# Designing a minibinder for Mediator subunit 31

The target is Mediator of RNA polymerase II transcription subunit 31 from Tilletia.

Target sequence: MSAPLPLPLPASSPTPPTPAEREANQTRFSTELEFVSALSSPAYLASLAQRGVLHDARFVRYLHYLAQHWRTPEYARFVRYPAGLTMLGYLLEEDFRGAVGAEGWEEMARNKMVGHWATWRTASSSS

Starting binder: MIDIEELLSKESLKKEVEEVKKALGISDDDDSPETIFFVLLVFFVNNGKSFKDFKEALEILSS

Modelled complex:
Amino acid sequence: MSAPLPLPLPASSPTPPTPAEREANQTRFSTELEFVSALSSPAYLASLAQRGVLHDARFVRYLHYLAQHWRTPEYARFVRYPAGLTMLGYLLEEDFRGAVGAEGWEEMARNKMVGHWATWRTASSSS
Amino acid sequence: MIDIEELLSKESLKKEVEEVKKALGISDDDDSPETIFFVLLVFFVNNGKSFKDFKEALEILSS
């Protein structure tokens, strides 16, 4: 059993993580990576704003938690599209959350994203 | 990589906005505040620019 995952080093603990703990960490890593990566999508941002979660204090706390982990070099290296990390940083700012939560912006963003979405300057490491 | 000092001018920002509009298929004459906000957001986020710089760019374009 040798999955190459960015888990905390077990050497600082007298007991290595159990198989169940390792699996839970891998699931959390994958889930968080998917979320951060989705933030590179304006359509996903619009959906978050539409659901009203940008004004939920628990969600904002989760954003800060993600930023503390995923903006470090240890985790950021796994993010294929750095735009997701940049958007995460924007979402930490109340001014930004208020702007994208405005009704006019949500409708405009949804309209512009349909049929026109593109990562026109995406880093091209995914050949 | 776009140098932020060179980017934060009205001429440079207008140039980049028009390039993104073209890439996204947005009309040249669509200069509504919502479109400018969206286009600038796409540009700045995809180029890894800070929110502080994004806000400054918005101010420059609206001045």

All structures and outcomes here are computed: plausible predictions that no experiment has checked.

## The surface around target Y90

Problem: What do S50Y and F51V do to the starting binder?

Solution: This design is predicted to bind far worse, and the starting binder remains the current lead. Loop residue S50 hydrogen-bonds to target Y90 through backbone, while F51, in helix 3, rests against target Y90, E93, D95 and F96. The variant has no reliable placement. Valine may be too short to cover that patch, though the tyrosine could also contribute.

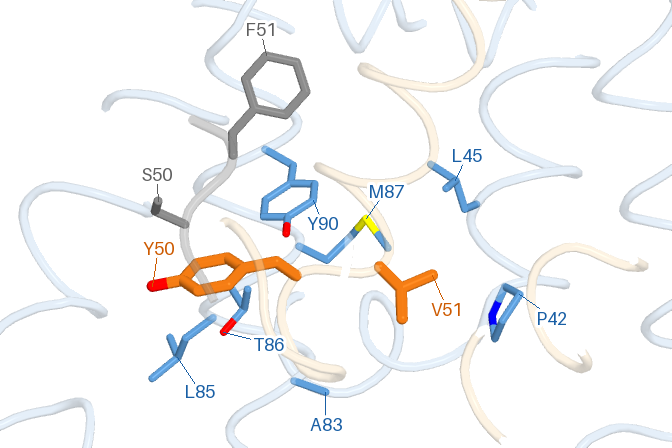
F51V and S50Y laid onto the earlier pose near target M87 and Y90, with old side chains gray, new ones orange and target residues blue. Dashes in these pictures mark polar contacts in a single prediction; the description keeps to bonds found in a majority of the models.

Problem: How does the binder respond to V45Q and N47W in helix 2?

Solution: The pair is expected to reduce affinity sharply and is dropped. V45 nestles among target A83, T86, M87 and Y90, whereas N47 only grazes target R121. No dependable complex emerges. A longer, polar glutamine plausibly suits valine's largely nonpolar niche poorly, but its effect cannot be separated from the tryptophan's.

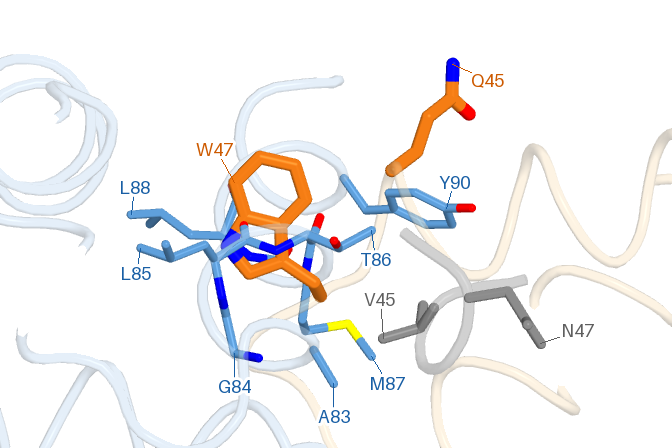
V45Q and N47W laid onto the earlier pose beside target A83, T86, M87 and Y90.

## Helix 2 and its flanking loops

Problem: What follows from E5K, G25E and F38Y?

Solution: The design is predicted to bind better and becomes the current lead. Binder F38 lies against target P42, W105, M108, A109, K112 and M113. Tyrosine keeps an aromatic ring there, holding target M108, K112 and M113, adding W117 and giving up the rest. In the binder's loops, E25 brushes target H116 and K5 stays clear. No single replacement can take the credit.

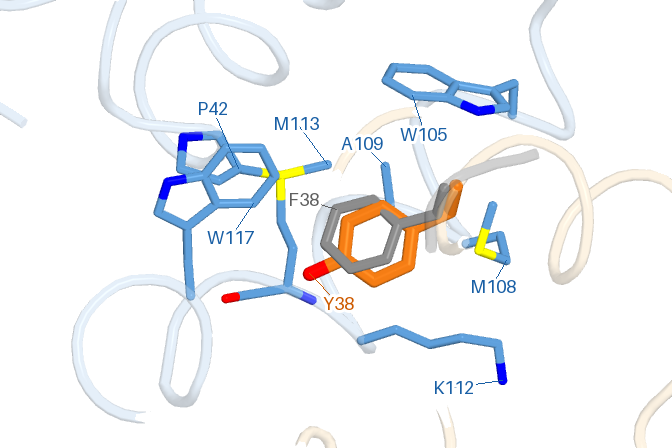
F38Y among target P42, W105, M108, K112, M113 and W117.

Problem: What happens with F37I and F54K?

Solution: Predicted binding is much worse, so neither is kept. F37, in helix 2, covers a hydrophobic patch of target F96, A99, V100 and W105, and F54, in helix 3, leans on target Y90. The variant's position is uncertain. Branched isoleucine may fit the patch poorly, and lysine puts a charge where a ring was.

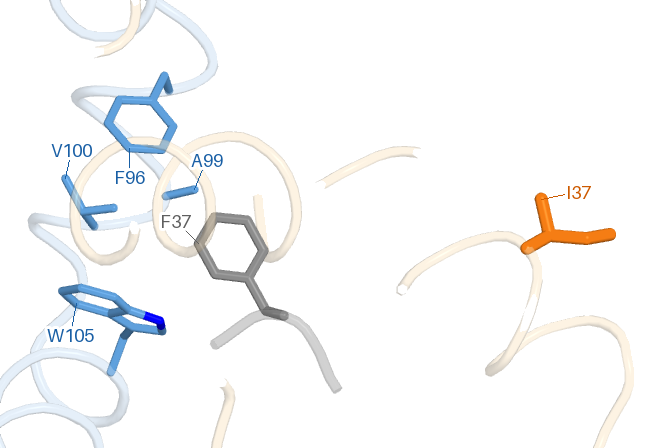
F37I laid onto the earlier pose by target F96, A99, V100 and W105.

Problem: How does the current lead fare with E25L and V42T?

Solution: A large reduction in affinity is expected, and the lead stands. Binder E25 only skims target H116, but binder V42 sits against target W117 and W120. The model cannot settle on an arrangement. Threonine resembles valine in shape, so the cost may lie in bringing a hydroxyl to those tryptophans, although E25L could share the blame.

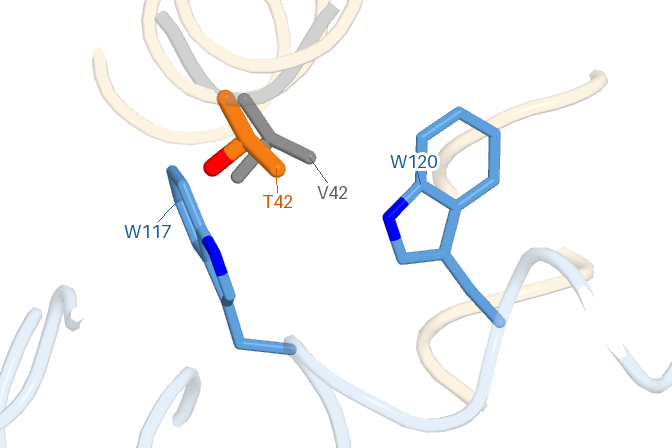
V42T laid onto the earlier pose next to target W117 and W120.

Problem: What comes of combining F37L and Y38E?

Solution: The combination is predicted to bind far worse and is set aside. Leucine keeps only target W105 from the patch beneath F37, and glutamate loses tyrosine's hold on target M108, K112, M113 and W117. The binder shifts: its K14 and V17 meet target W120, and its K21 nears the like-charged target R121. Binder I26 and D30 lose target K112, and binder E34 loses target M108. The two rings probably help hold helix 2 in place.

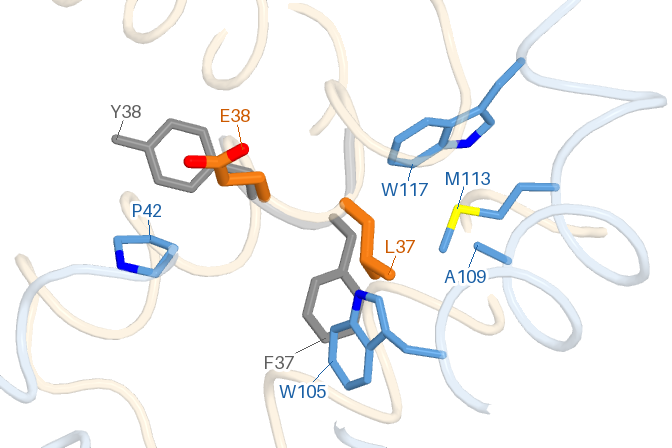
F37L and Y38E, with the old binder laid onto the new pose, near target P42, W105, M113 and W117.

## The Y90 region and neighboring binder positions

Problem: What is the effect of K49I and L61V?

Solution: These replacements are expected to enhance affinity, and both enter the current lead. Loop position 49 keeps its backbone hydrogen bond to target Y90. Position 61, in helix 3, stays off the target, while binder I26 and T35 ease away from target K112. The contacts do not explain the gain.

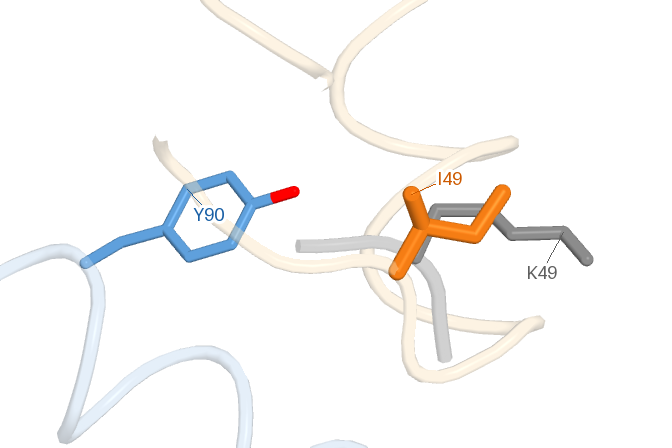
K49I beside target Y90.

Problem: Where do L41N and F54G leave the binder?

Solution: It is predicted to bind much worse, so the lead is unchanged. L41, in helix 2, fits among target M87, Y90, F96 and W105, and binder F54 now meets target Y90 and F96. No trustworthy complex results. Asparagine brings a polar amide to a greasy pocket, while glycine removes a ring and may loosen helix 3.

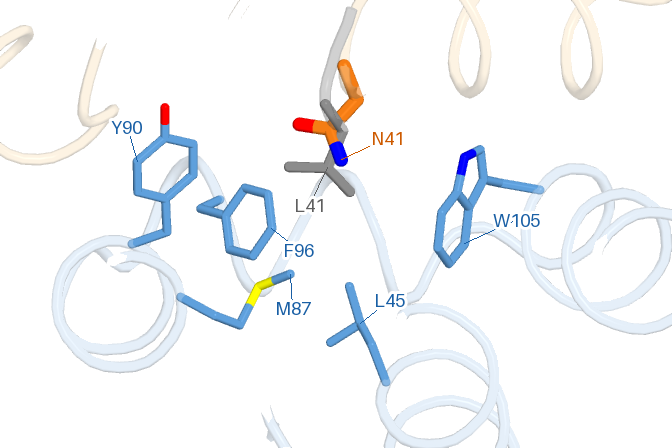
L41N laid onto the earlier pose among target L45, M87, Y90, F96 and W105.

Problem: What do A23W and S50I bring?

Solution: Predicted binding is about the same, and neither is adopted. A23, in helix 1, grazes target W120, but the much larger tryptophan finds no lasting partner. Binder I50 touches target Y90 only lightly, without serine's backbone hydrogen bond, which suggests that this bond is dispensable.

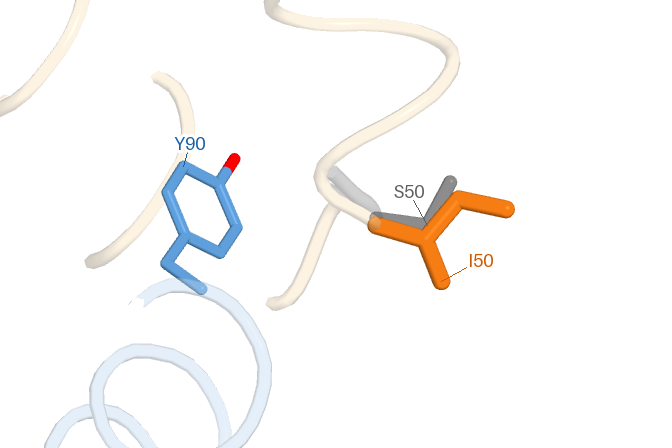
S50I next to target Y90.

## The target's W105 and F96 surfaces

Problem: How do Y38F, I49F and F51Y work together?

Solution: Affinity is expected to stay roughly level, so the lead stays. Binder Y38 now rests on target P42 and M113, and phenylalanine adds target W105, M108 and A109. Binder F49 preserves the backbone bond to target Y90, and binder V45 gains target W117. Binder Y51 keeps its neighbors while hydrogen-bonding to target D95 and the backbone of target F96. The extra bonds may merely replace bonds to water.

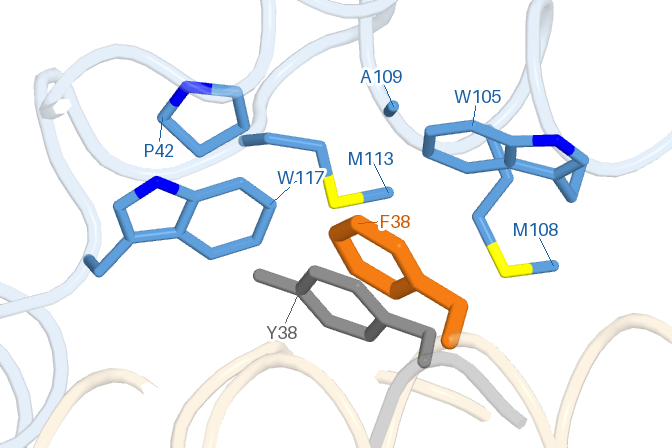
Y38F near target P42, W105, M108, A109 and M113.

Problem: What results from E34H, F37M and Y38F in helix 2?

Solution: The design is predicted to bind about as well as the current lead and is not retained. Histidine trades target M108 for G104 and W105. Methionine still covers target F96, A99 and V100, while phenylalanine moves to target W105, M108, A109 and K112. Binder I26, T35 and N46 gain contacts, but binder D30 loses its salt bridge to target K112. In this setting, a flexible hydrophobic chain apparently can stand in for the ring at 37.

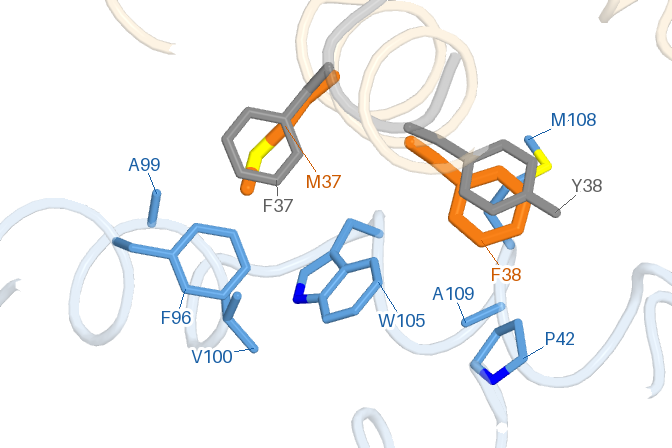
Y38F and F37M by target P42, F96, A99, V100, W105 and M108.

## The rim and the loop before helix 3

Problem: What happens when A23I, G48T and S50Y are combined?

Solution: They are expected to reduce affinity greatly and are discarded. Binder A23 and G48 only brush target W120 and T86, respectively, and binder S50 bonds to target Y90 through backbone. The variant cannot be placed reliably. The loop may need glycine's flexibility at 48, but S50Y also appears in the first design, so the cause remains open.

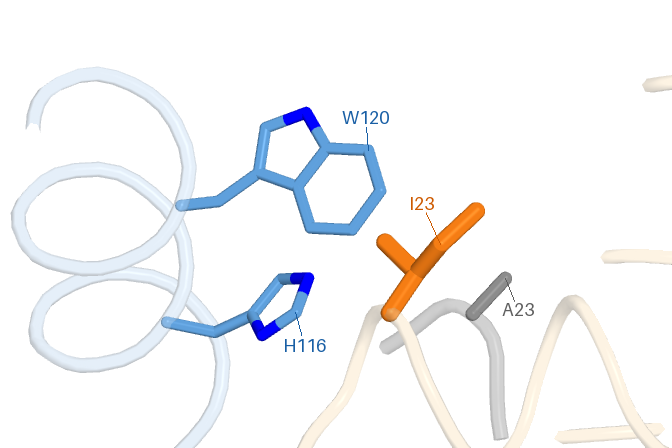
A23I laid onto the earlier pose near target H116 and W120.

Problem: How does the binder take I49H and F51Q?

Solution: Much worse binding is predicted, leaving the lead in place. Binder I49 supplies a backbone bond to target Y90, and binder F51 spans target Y90, E93, D95 and F96. The new complex is poorly defined. Since lysine, isoleucine and phenylalanine all support the bond at 49, losing the ring at 51 is the likelier cause.

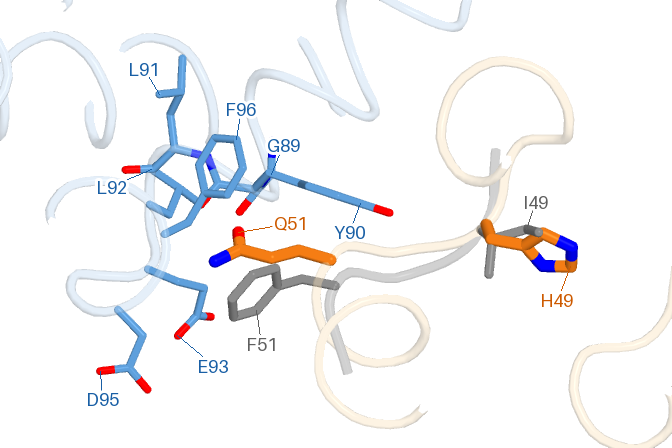
F51Q and I49H laid onto the earlier pose by target Y90, E93, D95 and F96.

## Helix 2, helix 3 and the adjoining loops

Problem: What do E25D, F37W and N46F change?

Solution: This design is predicted to bind worse and is not carried forward. Binder position 25 stays off the target. Tryptophan retains target F96, A99 and W105 but loses V100. Binder N46 only skims target A83, whereas phenylalanine settles against target A83 and W117. Either bulky newcomer may fit awkwardly, despite the added contact.

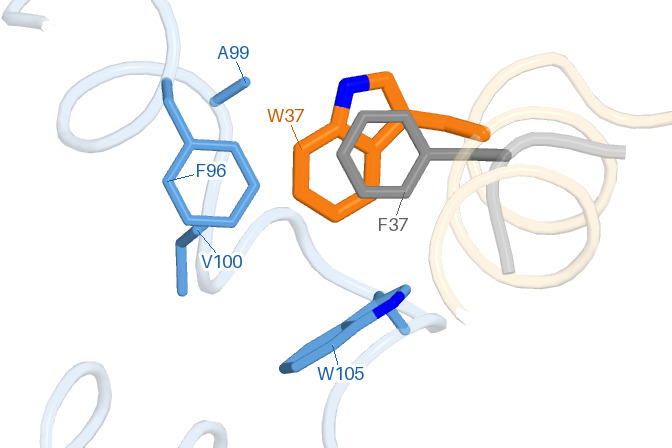
F37W against target F96, A99, V100 and W105.

Problem: What about the loop replacements I26V and S50D?

Solution: Little change in affinity is expected, and the lead stands. Valine gives up isoleucine's faint touch on target K112. Aspartate, like isoleucine at 50, only grazes target Y90 and lacks the backbone bond. Neither contact seems essential.

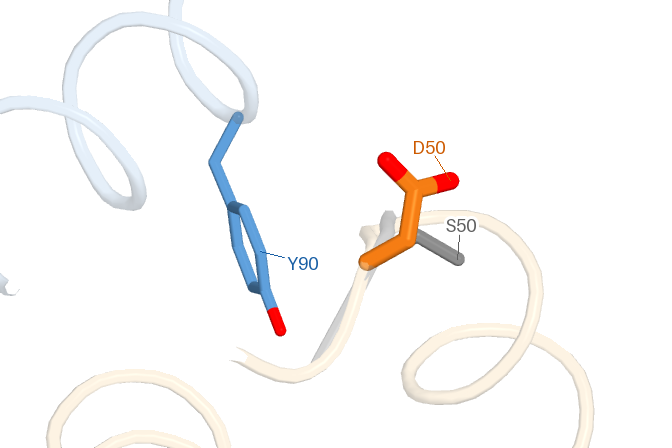
S50D beside target Y90.

Problem: What follows from restoring two starting residues with E25G and Y38F?

Solution: The design is predicted to bind about equally well, so the lead keeps E25 and Y38. Neither residue at 25 engages the target, and phenylalanine keeps target P42 while losing M113. Tyrosine's hydroxyl appears unnecessary in this background.

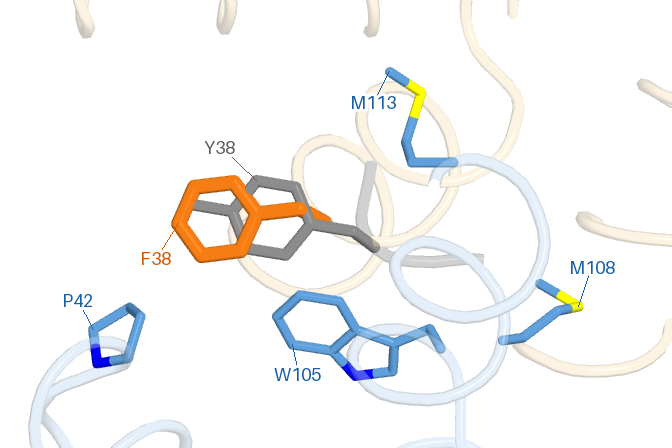
Y38F near target P42, W105, M108 and M113.

Problem: How do Y38V and F51I affect the complex?

Solution: They are expected to reduce affinity substantially, and neither is kept. Valine loses tyrosine's contacts with target P42 and M113. Isoleucine still meets target Y90, E93 and F96 but misses D95. Hydrophobicity alone seems insufficient, since these branched chains lack a ring's reach and flat face.

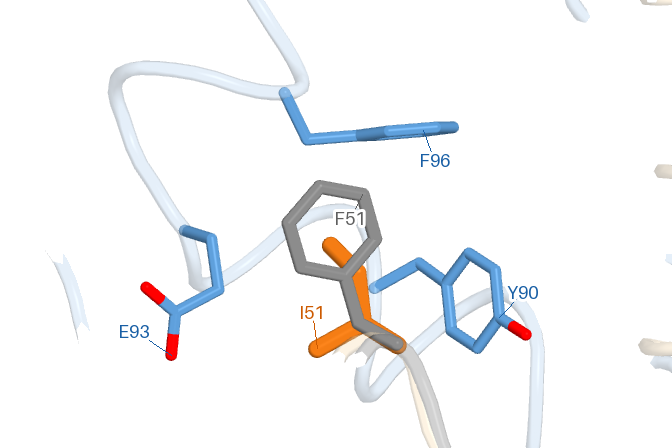
F51I, with the old binder laid onto the new pose, by target Y90, E93 and F96.

Problem: What do L41R and F44R do in helix 2?

Solution: Predicted binding is far worse, and the lead is retained. Binder L41 occupies the pocket of target M87, Y90, F96 and W105, while binder F44 just brushes target Y90. No stable placement is found. Burying a long, charged arginine at 41 is probably costly, though F44R may contribute.

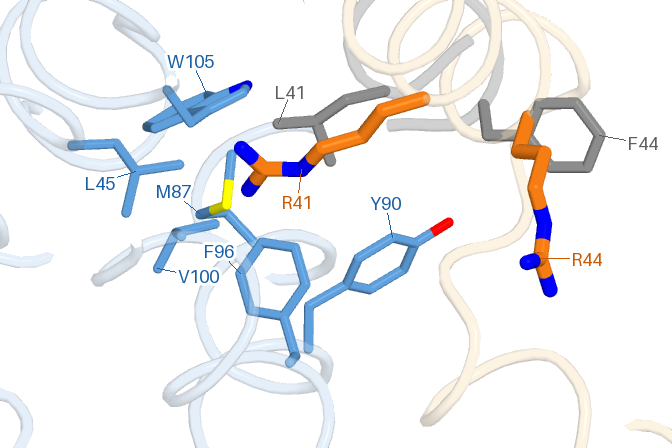
L41R and F44R laid onto the earlier pose near target M87, Y90, F96 and W105.

## Helix 1

Problem: What is the outcome of V20T and A23E?

Solution: The pair is expected to enhance affinity and joins the current lead. Binder position 20 has no lasting target contact before or after, and glutamate gives up alanine's light touch on target W120. The contacts offer no explanation, though more polar side chains may suit an exposed part of the helix.

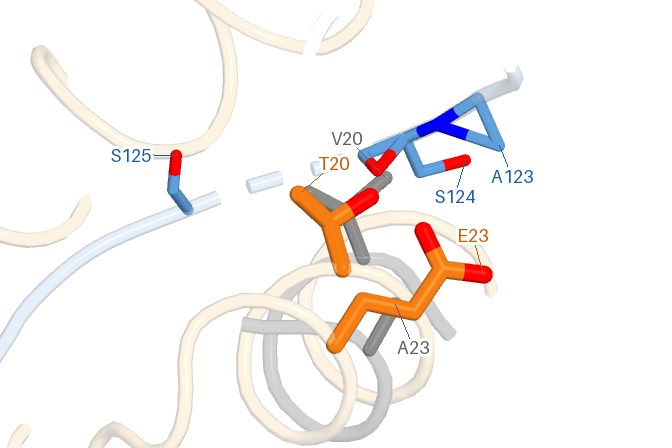
A23E and V20T with target A123, S124 and S125.

## What this target wants from a binder

The best design overall carries E5K, V20T, A23E, G25E, F38Y, K49I and L61V. It is predicted to bind far better than the starting binder, with a confidently modelled interface.

Final binder: MIDIKELLSKESLKKEVEETKKELEISDDDDSPETIFYVLLVFFVNNGISFKDFKEALEIVSS

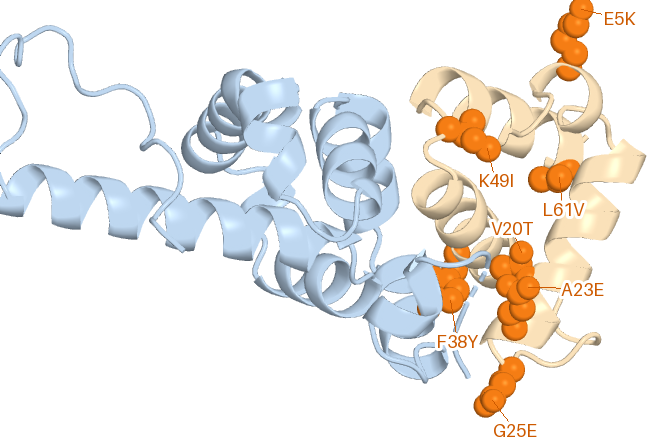
The whole final complex, with the target pale blue, the binder pale orange and side chains that differ from the start as orange spheres.

The predictions favor a hydrophobic face on helix 2. Binder position 37 suits phenylalanine, or perhaps methionine, against target A99, V100 and W105. Position 38 suits tyrosine or phenylalanine near target P42 and M113. Leucine at 41 fills the pocket of target M87, Y90 and F96, while valines at 42 and 45 meet target W120 and the patch around target T86, respectively.

Beyond that helix, the predictions favor phenylalanine or tyrosine at binder 51 and phenylalanine at 54, against target Y90 and F96. The backbone at binder 49 bonds to target Y90, and binder K55 forms a salt bridge with target D95. Binder positions 23, 25 and 26 appear more forgiving, as does 50, with tyrosine in doubt there.

Avoid polar or charged replacements at binder 41, 42 and 45, and trading the rings at 38, 51 and 54 for small, branched or charged side chains. Isoleucine, leucine and tryptophan at 37 also appear only in designs predicted to bind worse. Every design combines replacements, so these preferences are inferences from recurring patterns and modelled contacts.